Side-chain changes in a nanobody designed against an ArsR family regulator

The target is an ArsR family transcriptional regulator from Burkholderiales, possibly a single domain of it: MQSSNLTRALLGTLADAYPCAMNVKALAGEVRCEPEALRKHLWLLHDLGAVCAQAEGGNFESASITDAGLALVRRHGGVAEHRSPRAMPH

The starting nanobody, numbered sequentially along its chain, is: EVQLVESGGGLVQTGGSLRLSCTASGSLSILDILGWYRQVPGTQYELVAGITSRLFTVYEDSVKGRFTISRDNAKNTLYLQMNSLKPEDTGMYYCAGLQLALLPESWGQGTQVTVSS

All structures and binding effects described here are computed predictions, not experimental measurements.

Variant V58E+L98Q+L100S is predicted to be a severely compromised binder compared with the starting design, which serves as the reference. Originally, V58 in CDR2 lies against target K40 and L44, while in CDR3, L98 meets target T7 and L100 meets target L48 and L72. The variant has no reliable pose, plausibly because three nonpolar contacts turn polar at once.

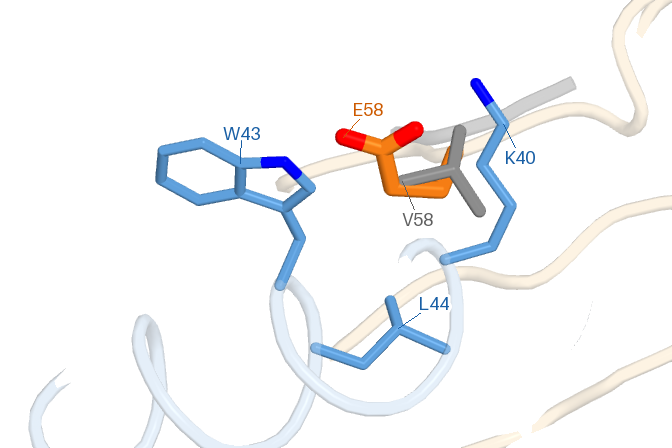
V58E beside target K40, W43 and L44, with the old side chain gray, the new one orange and target residues blue. The close-ups each come from a single predicted structure, whose polar contacts are dashed; the text counts only contacts that most of the models share.

F56R+L98S+A101T in the binder weakens predicted binding. In CDR2, R56 keeps the phenylalanine's contacts with target W43 and D47 and adds a salt bridge to D47. T101 in CDR3 retains a backbone hydrogen bond to target H76. However, S98 only grazes target T7, and binder T52 loses its packing against D47. Lost packing may outweigh the new charge pair.

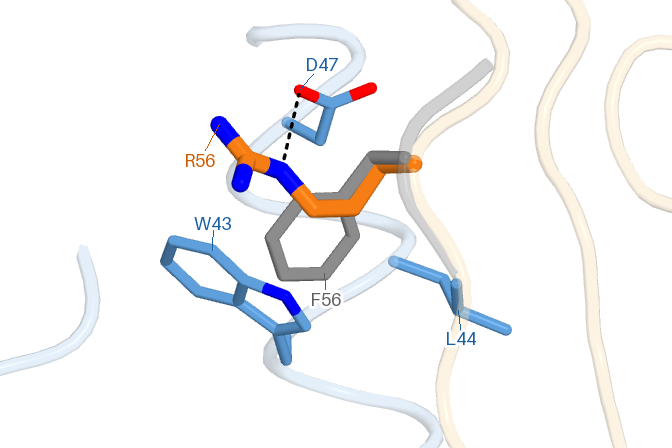
F56R with target W43, L44 and D47.

Relative to the reference, A101E+E105S makes the modelled interaction stronger. E101 gives up the backbone bond to target H76 but lies along target R75 and forms a salt bridge with it. S105, also in CDR3, hydrogen-bonds to target S4, where glutamate only packed. Binder L100 now bonds to H76 through its backbone, and L98 and L103 gain contacts with target S4 and T7, respectively. The loop appears to seat better, and this variant becomes the reference.

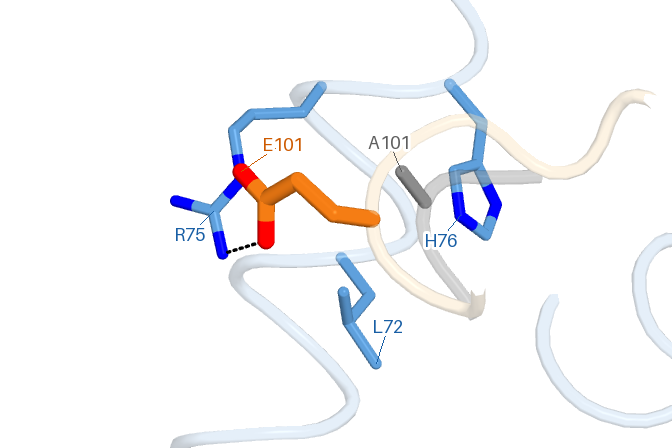
A101E with target L72, R75 and H76.

With S53T+E101L+L103N in place, predicted binding falls sharply. Position 53 in CDR2 stays marginal to target L48. L101 exchanges the R75 salt bridge for packing on target L72 and a backbone bond to H76. In CDR3, N103 hydrogen-bonds to target R8 but lacks the leucine's contacts with T7 and H76, suggesting that one polar bond is a poor substitute for broad packing.

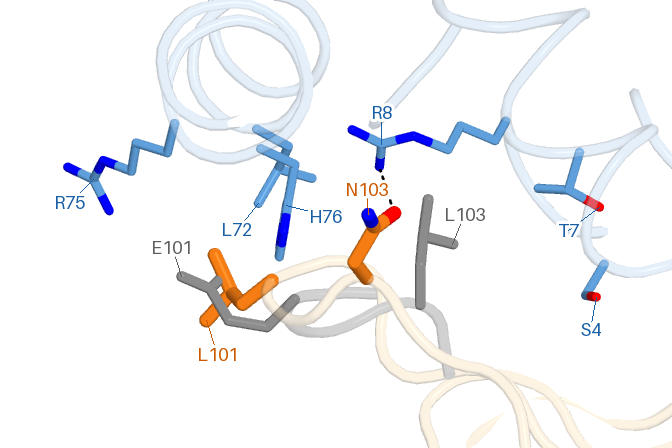
L103N and E101L with target T7, R8, L72, R75 and H76.

Variant L55G+F56A behaves in the model as a binder about equivalent to the reference. Position 55 in CDR2 has no lasting target contact either way. A56 still touches target D47, and binder V58 picks up the contact with W43, so the aromatic ring seems dispensable. The changes are not retained.

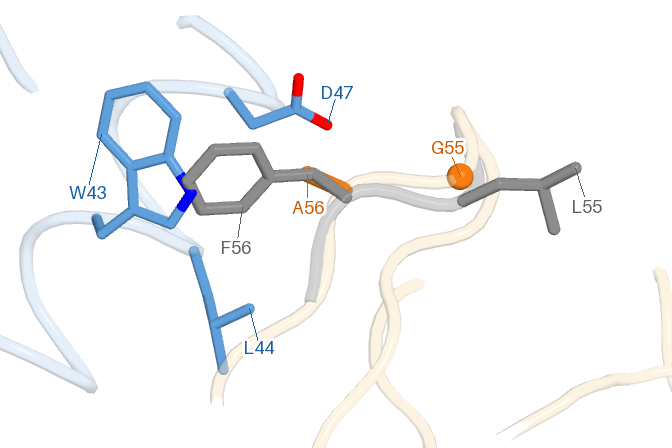
F56A and L55G with target W43, L44 and D47.

V58W+Y59F+L100Y in the binder greatly weakens predicted binding, and no dependable pose emerges. In the reference, Y59 in CDR2 only brushes target K40, but V58 rests on K40 and L44, and L100 sits among target L45, L48 and L72. Large rings may crowd either of these last two sites.

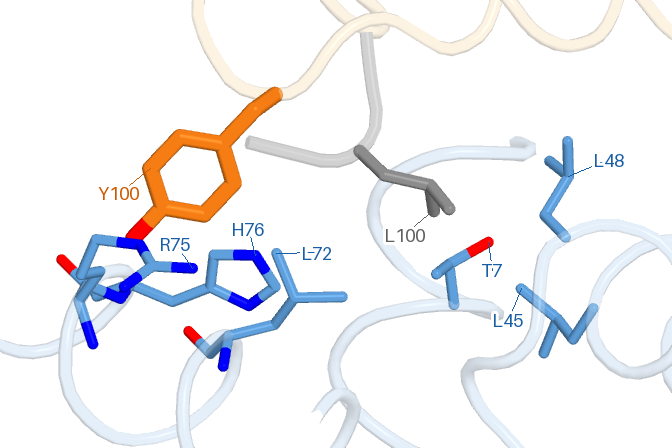
L100Y laid onto the reference pose, near target L45, L48, L72 and H76.

Relative to the reference, I51F+L100W makes the predicted interaction much weaker. The pose is again uncertain. I51 in CDR2 has little contact with target L44, so the likelier problem is fitting tryptophan among the target leucines around binder position 100. Phenylalanine could also disturb the nanobody's own packing.

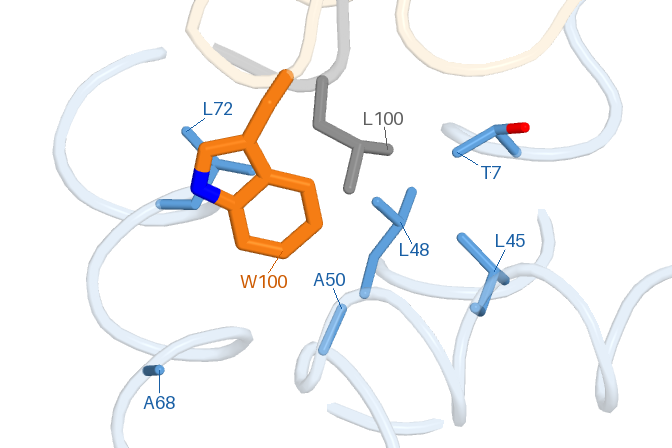
L100W with target L45, L48, A50 and L72.

With V58I+L103I+S105K in place, computed binding falls steeply. I58 keeps the valine's contacts and adds target W43. I103, however, touches only target R8, losing T7 and H76, while K105 packs against target S4 without the serine's hydrogen bond. The backbone bond from binder L100 to H76 also disappears. Isoleucine branches closer to the backbone than leucine does, which may alter how CDR3 sits.

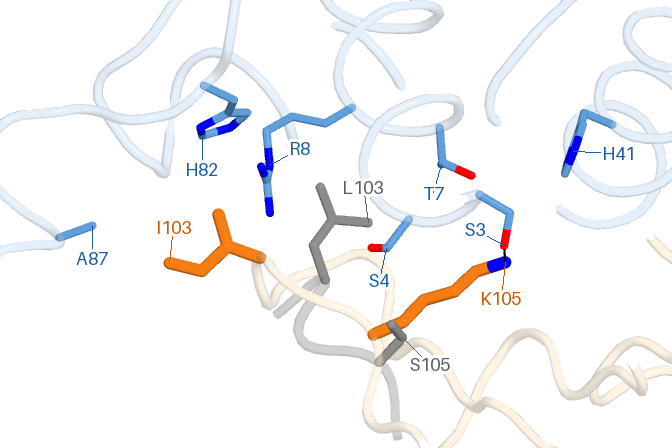
L103I and S105K with target S4, T7 and R8.

Variant D32T+T52V+E101Y is modelled as a badly compromised binder with no well-defined pose. D32 in CDR1 is peripheral to target L48, whereas T52 in CDR2 packs against target L44, D47 and L48 and hydrogen-bonds to D47. Valine has a similar shape but lacks the hydroxyl, and tyrosine at 101 cannot form the salt bridge to target R75. Either loss could contribute.

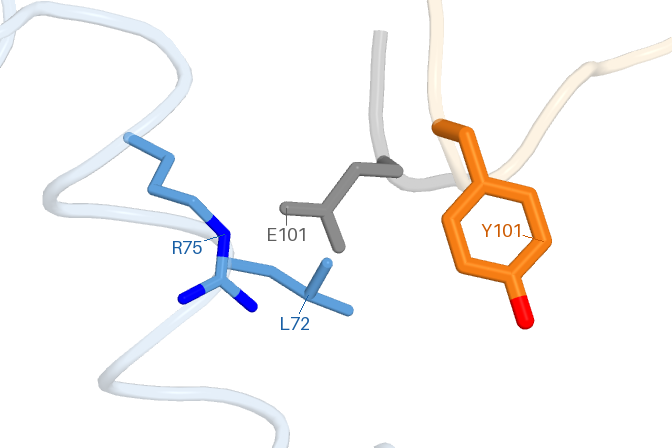
E101Y laid onto the reference pose, near target L72 and R75.

F56A+Q99E+S105D in the binder is predicted to weaken binding. A56 still meets target W43 and D47, and position 99 in CDR3 stays clear of the target. D105 hydrogen-bonds to target S3 and the backbone of S4. Meanwhile, binder L100 loses its bond to H76, E101 its packing on R75, and L103 its contact with T7. The local gain may come at the expense of the rest of the loop.

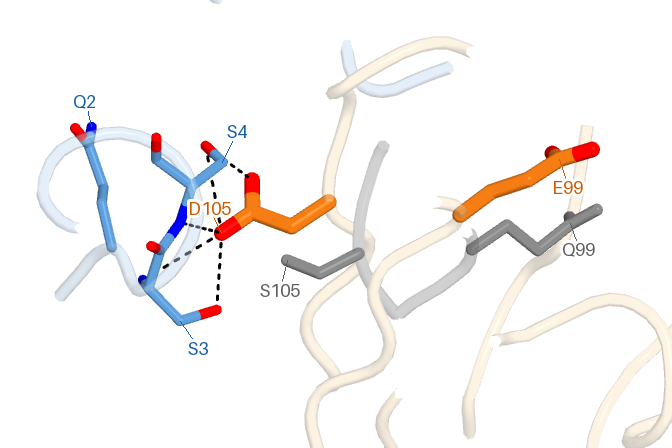
S105D and Q99E with target Q2, S3 and S4.

Relative to the reference, L98V+L100I makes the computed interaction weaker. The shorter V98 keeps target T7 but loses S4. I100 touches target L11 and L72 instead of L45, L48 and L72, and the backbone bond to H76 passes to binder L102. Both replacements are hydrophobic, so shape appears to matter as well.

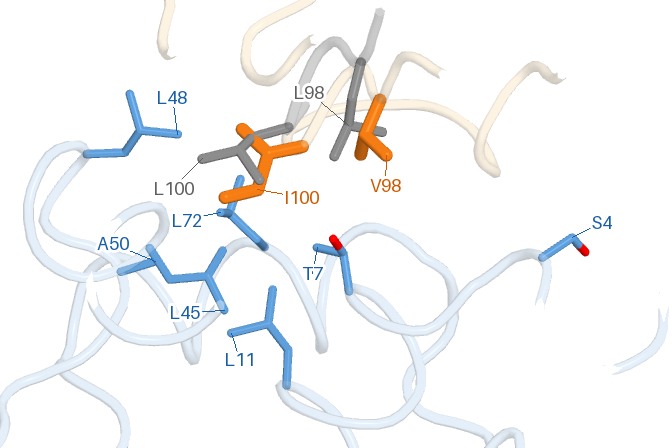
L100I and L98V with target S4, T7, L11, L45, L48 and L72.

With D32F+V58W in place, predicted binding falls heavily, and the nanobody cannot be placed with confidence. Both variants containing W58 fare this way, consistent with limited room beside target K40 and L44. A phenylalanine replacing D32, at the edge of target L48, may also be responsible.

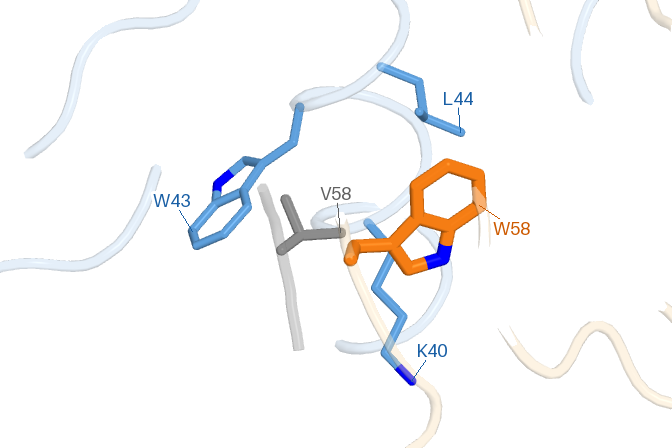
V58W with target K40, W43 and L44.

Variant I33T+F56A+P104E is predicted to be an improved binder and becomes the reference. T33 in CDR1 largely withdraws from target L44 and L48, A56 still touches W43 and D47, and E104 in CDR3 makes no persistent contact. Binder D32 now packs on target L48, and framework residues Y37 and L47 reach target H41 and K40, respectively. Binder D61 loses its salt bridge to K40, and L100 its backbone bond to H76. Smaller side chains may let the framework settle closer, but no single change can be credited.

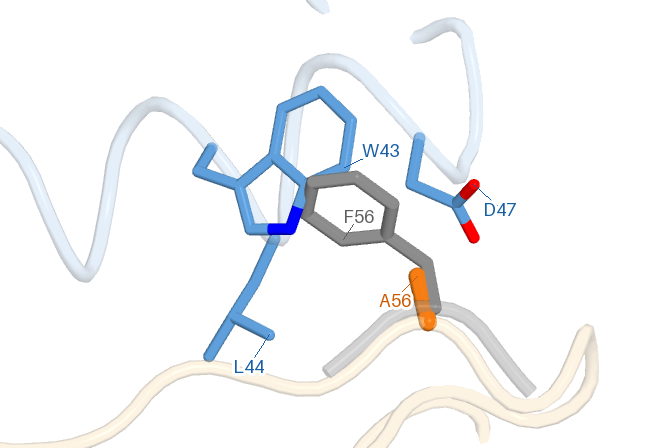
F56A with target W43, L44 and D47.

E101A+S105Q in the binder leaves predicted binding about as it is. A101 loses the salt bridge to target R75 but keeps a backbone bond to H76. Q105 loses the hydrogen bond to target S4 and only skims N5 and T7. In possible compensation, binder L102 gains a backbone bond to target R8, and binder D61 no longer sits close to the like-charged target E36. The reference stands.

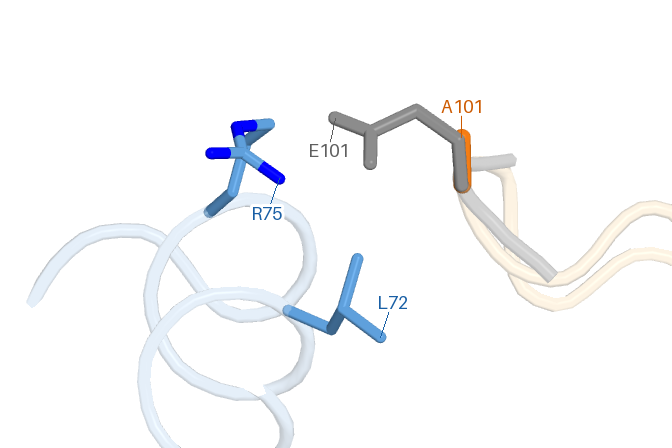
E101A with target L72 and R75.

Relative to the reference, V58T+L100A+S105Q makes the modelled interaction far weaker, leaving no trustworthy pose. Since Q105 is tolerated in the preceding variant, suspicion falls on the other changes. Threonine puts a hydroxyl where valine packs against target K40, W43 and L44, and alanine is probably too short to replace leucine against target L48 and L72.

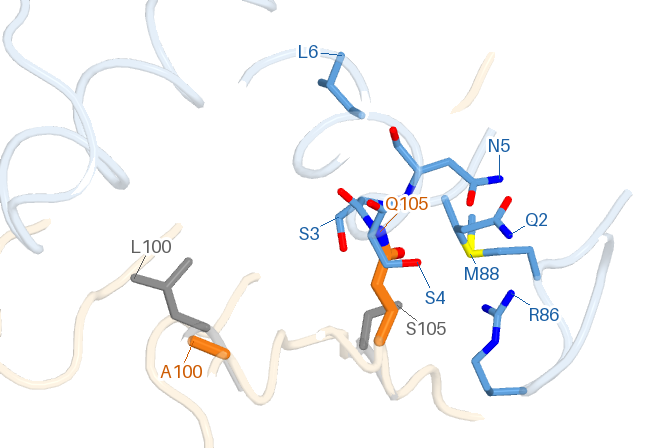
S105Q and L100A laid onto the reference pose, with target residues including S3, S4 and N5.

With S53D+L103V in place, expected binding falls markedly, and the pose is unresolved. D53 brings a charge near the nonpolar target L48. V103 shortens a leucine that packs against target R8 and H76 and bonds to R8 through its backbone. Their effects cannot be separated.

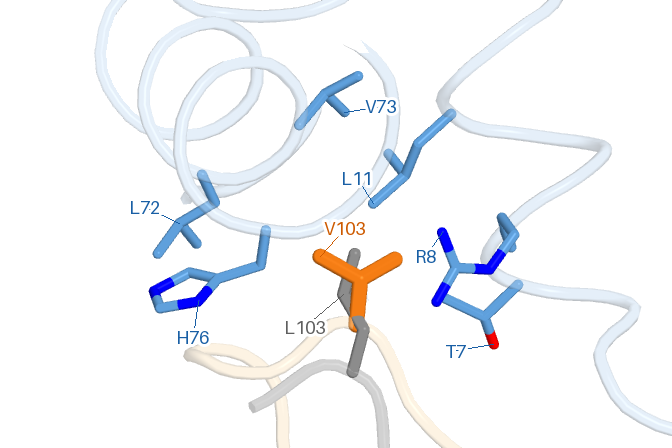
L103V with target T7, R8, L11 and H76.

The best design carries I33T+F56A+A101E+P104E+E105S. It is predicted to bind better than the starting nanobody, with moderate confidence in its interface: EVQLVESGGGLVQTGGSLRLSCTASGSLSILDTLGWYRQVPGTQYELVAGITSRLATVYEDSVKGRFTISRDNAKNTLYLQMNSLKPEDTGMYYCAGLQLELLESSWGQGTQVTVSS

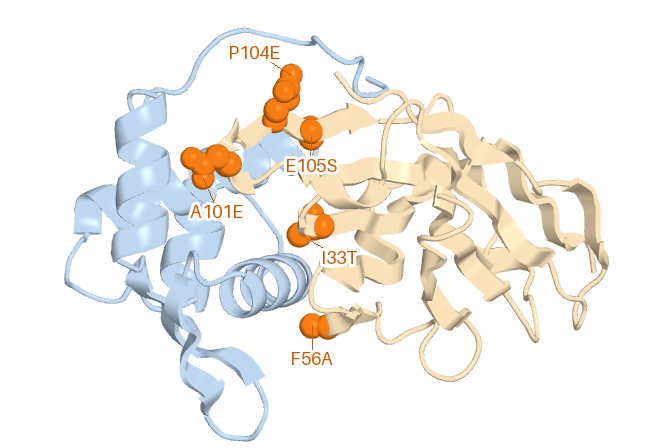
The final complex, with the target pale blue, the binder pale orange and side chains that differ from the start shown as orange spheres.

Against this target, the predictions favor nonpolar side chains of moderate size at the main packing sites. These are binder V58 against target K40, W43 and L44, L100 against L48 and L72, L103 against R8 and H76, and L98 against T7. Every variant that replaces one of them fares worse, although always in combination with other changes.

Polar contacts complete the modelled interface. The hydroxyl of binder T52 and the positive charge of R54 engage target D47, and framework E60 pairs with target K40. Glutamate at binder position 101 and serine at 105 suit target R75 and S4, though alanine and glutamine together do about as well. Alanine suffices at position 56. The predictions argue against large rings, polar groups or shortened side chains at the main packing sites, against even swapping their leucines for isoleucine, and against gaining a hydrogen bond or salt bridge at the cost of surrounding contacts.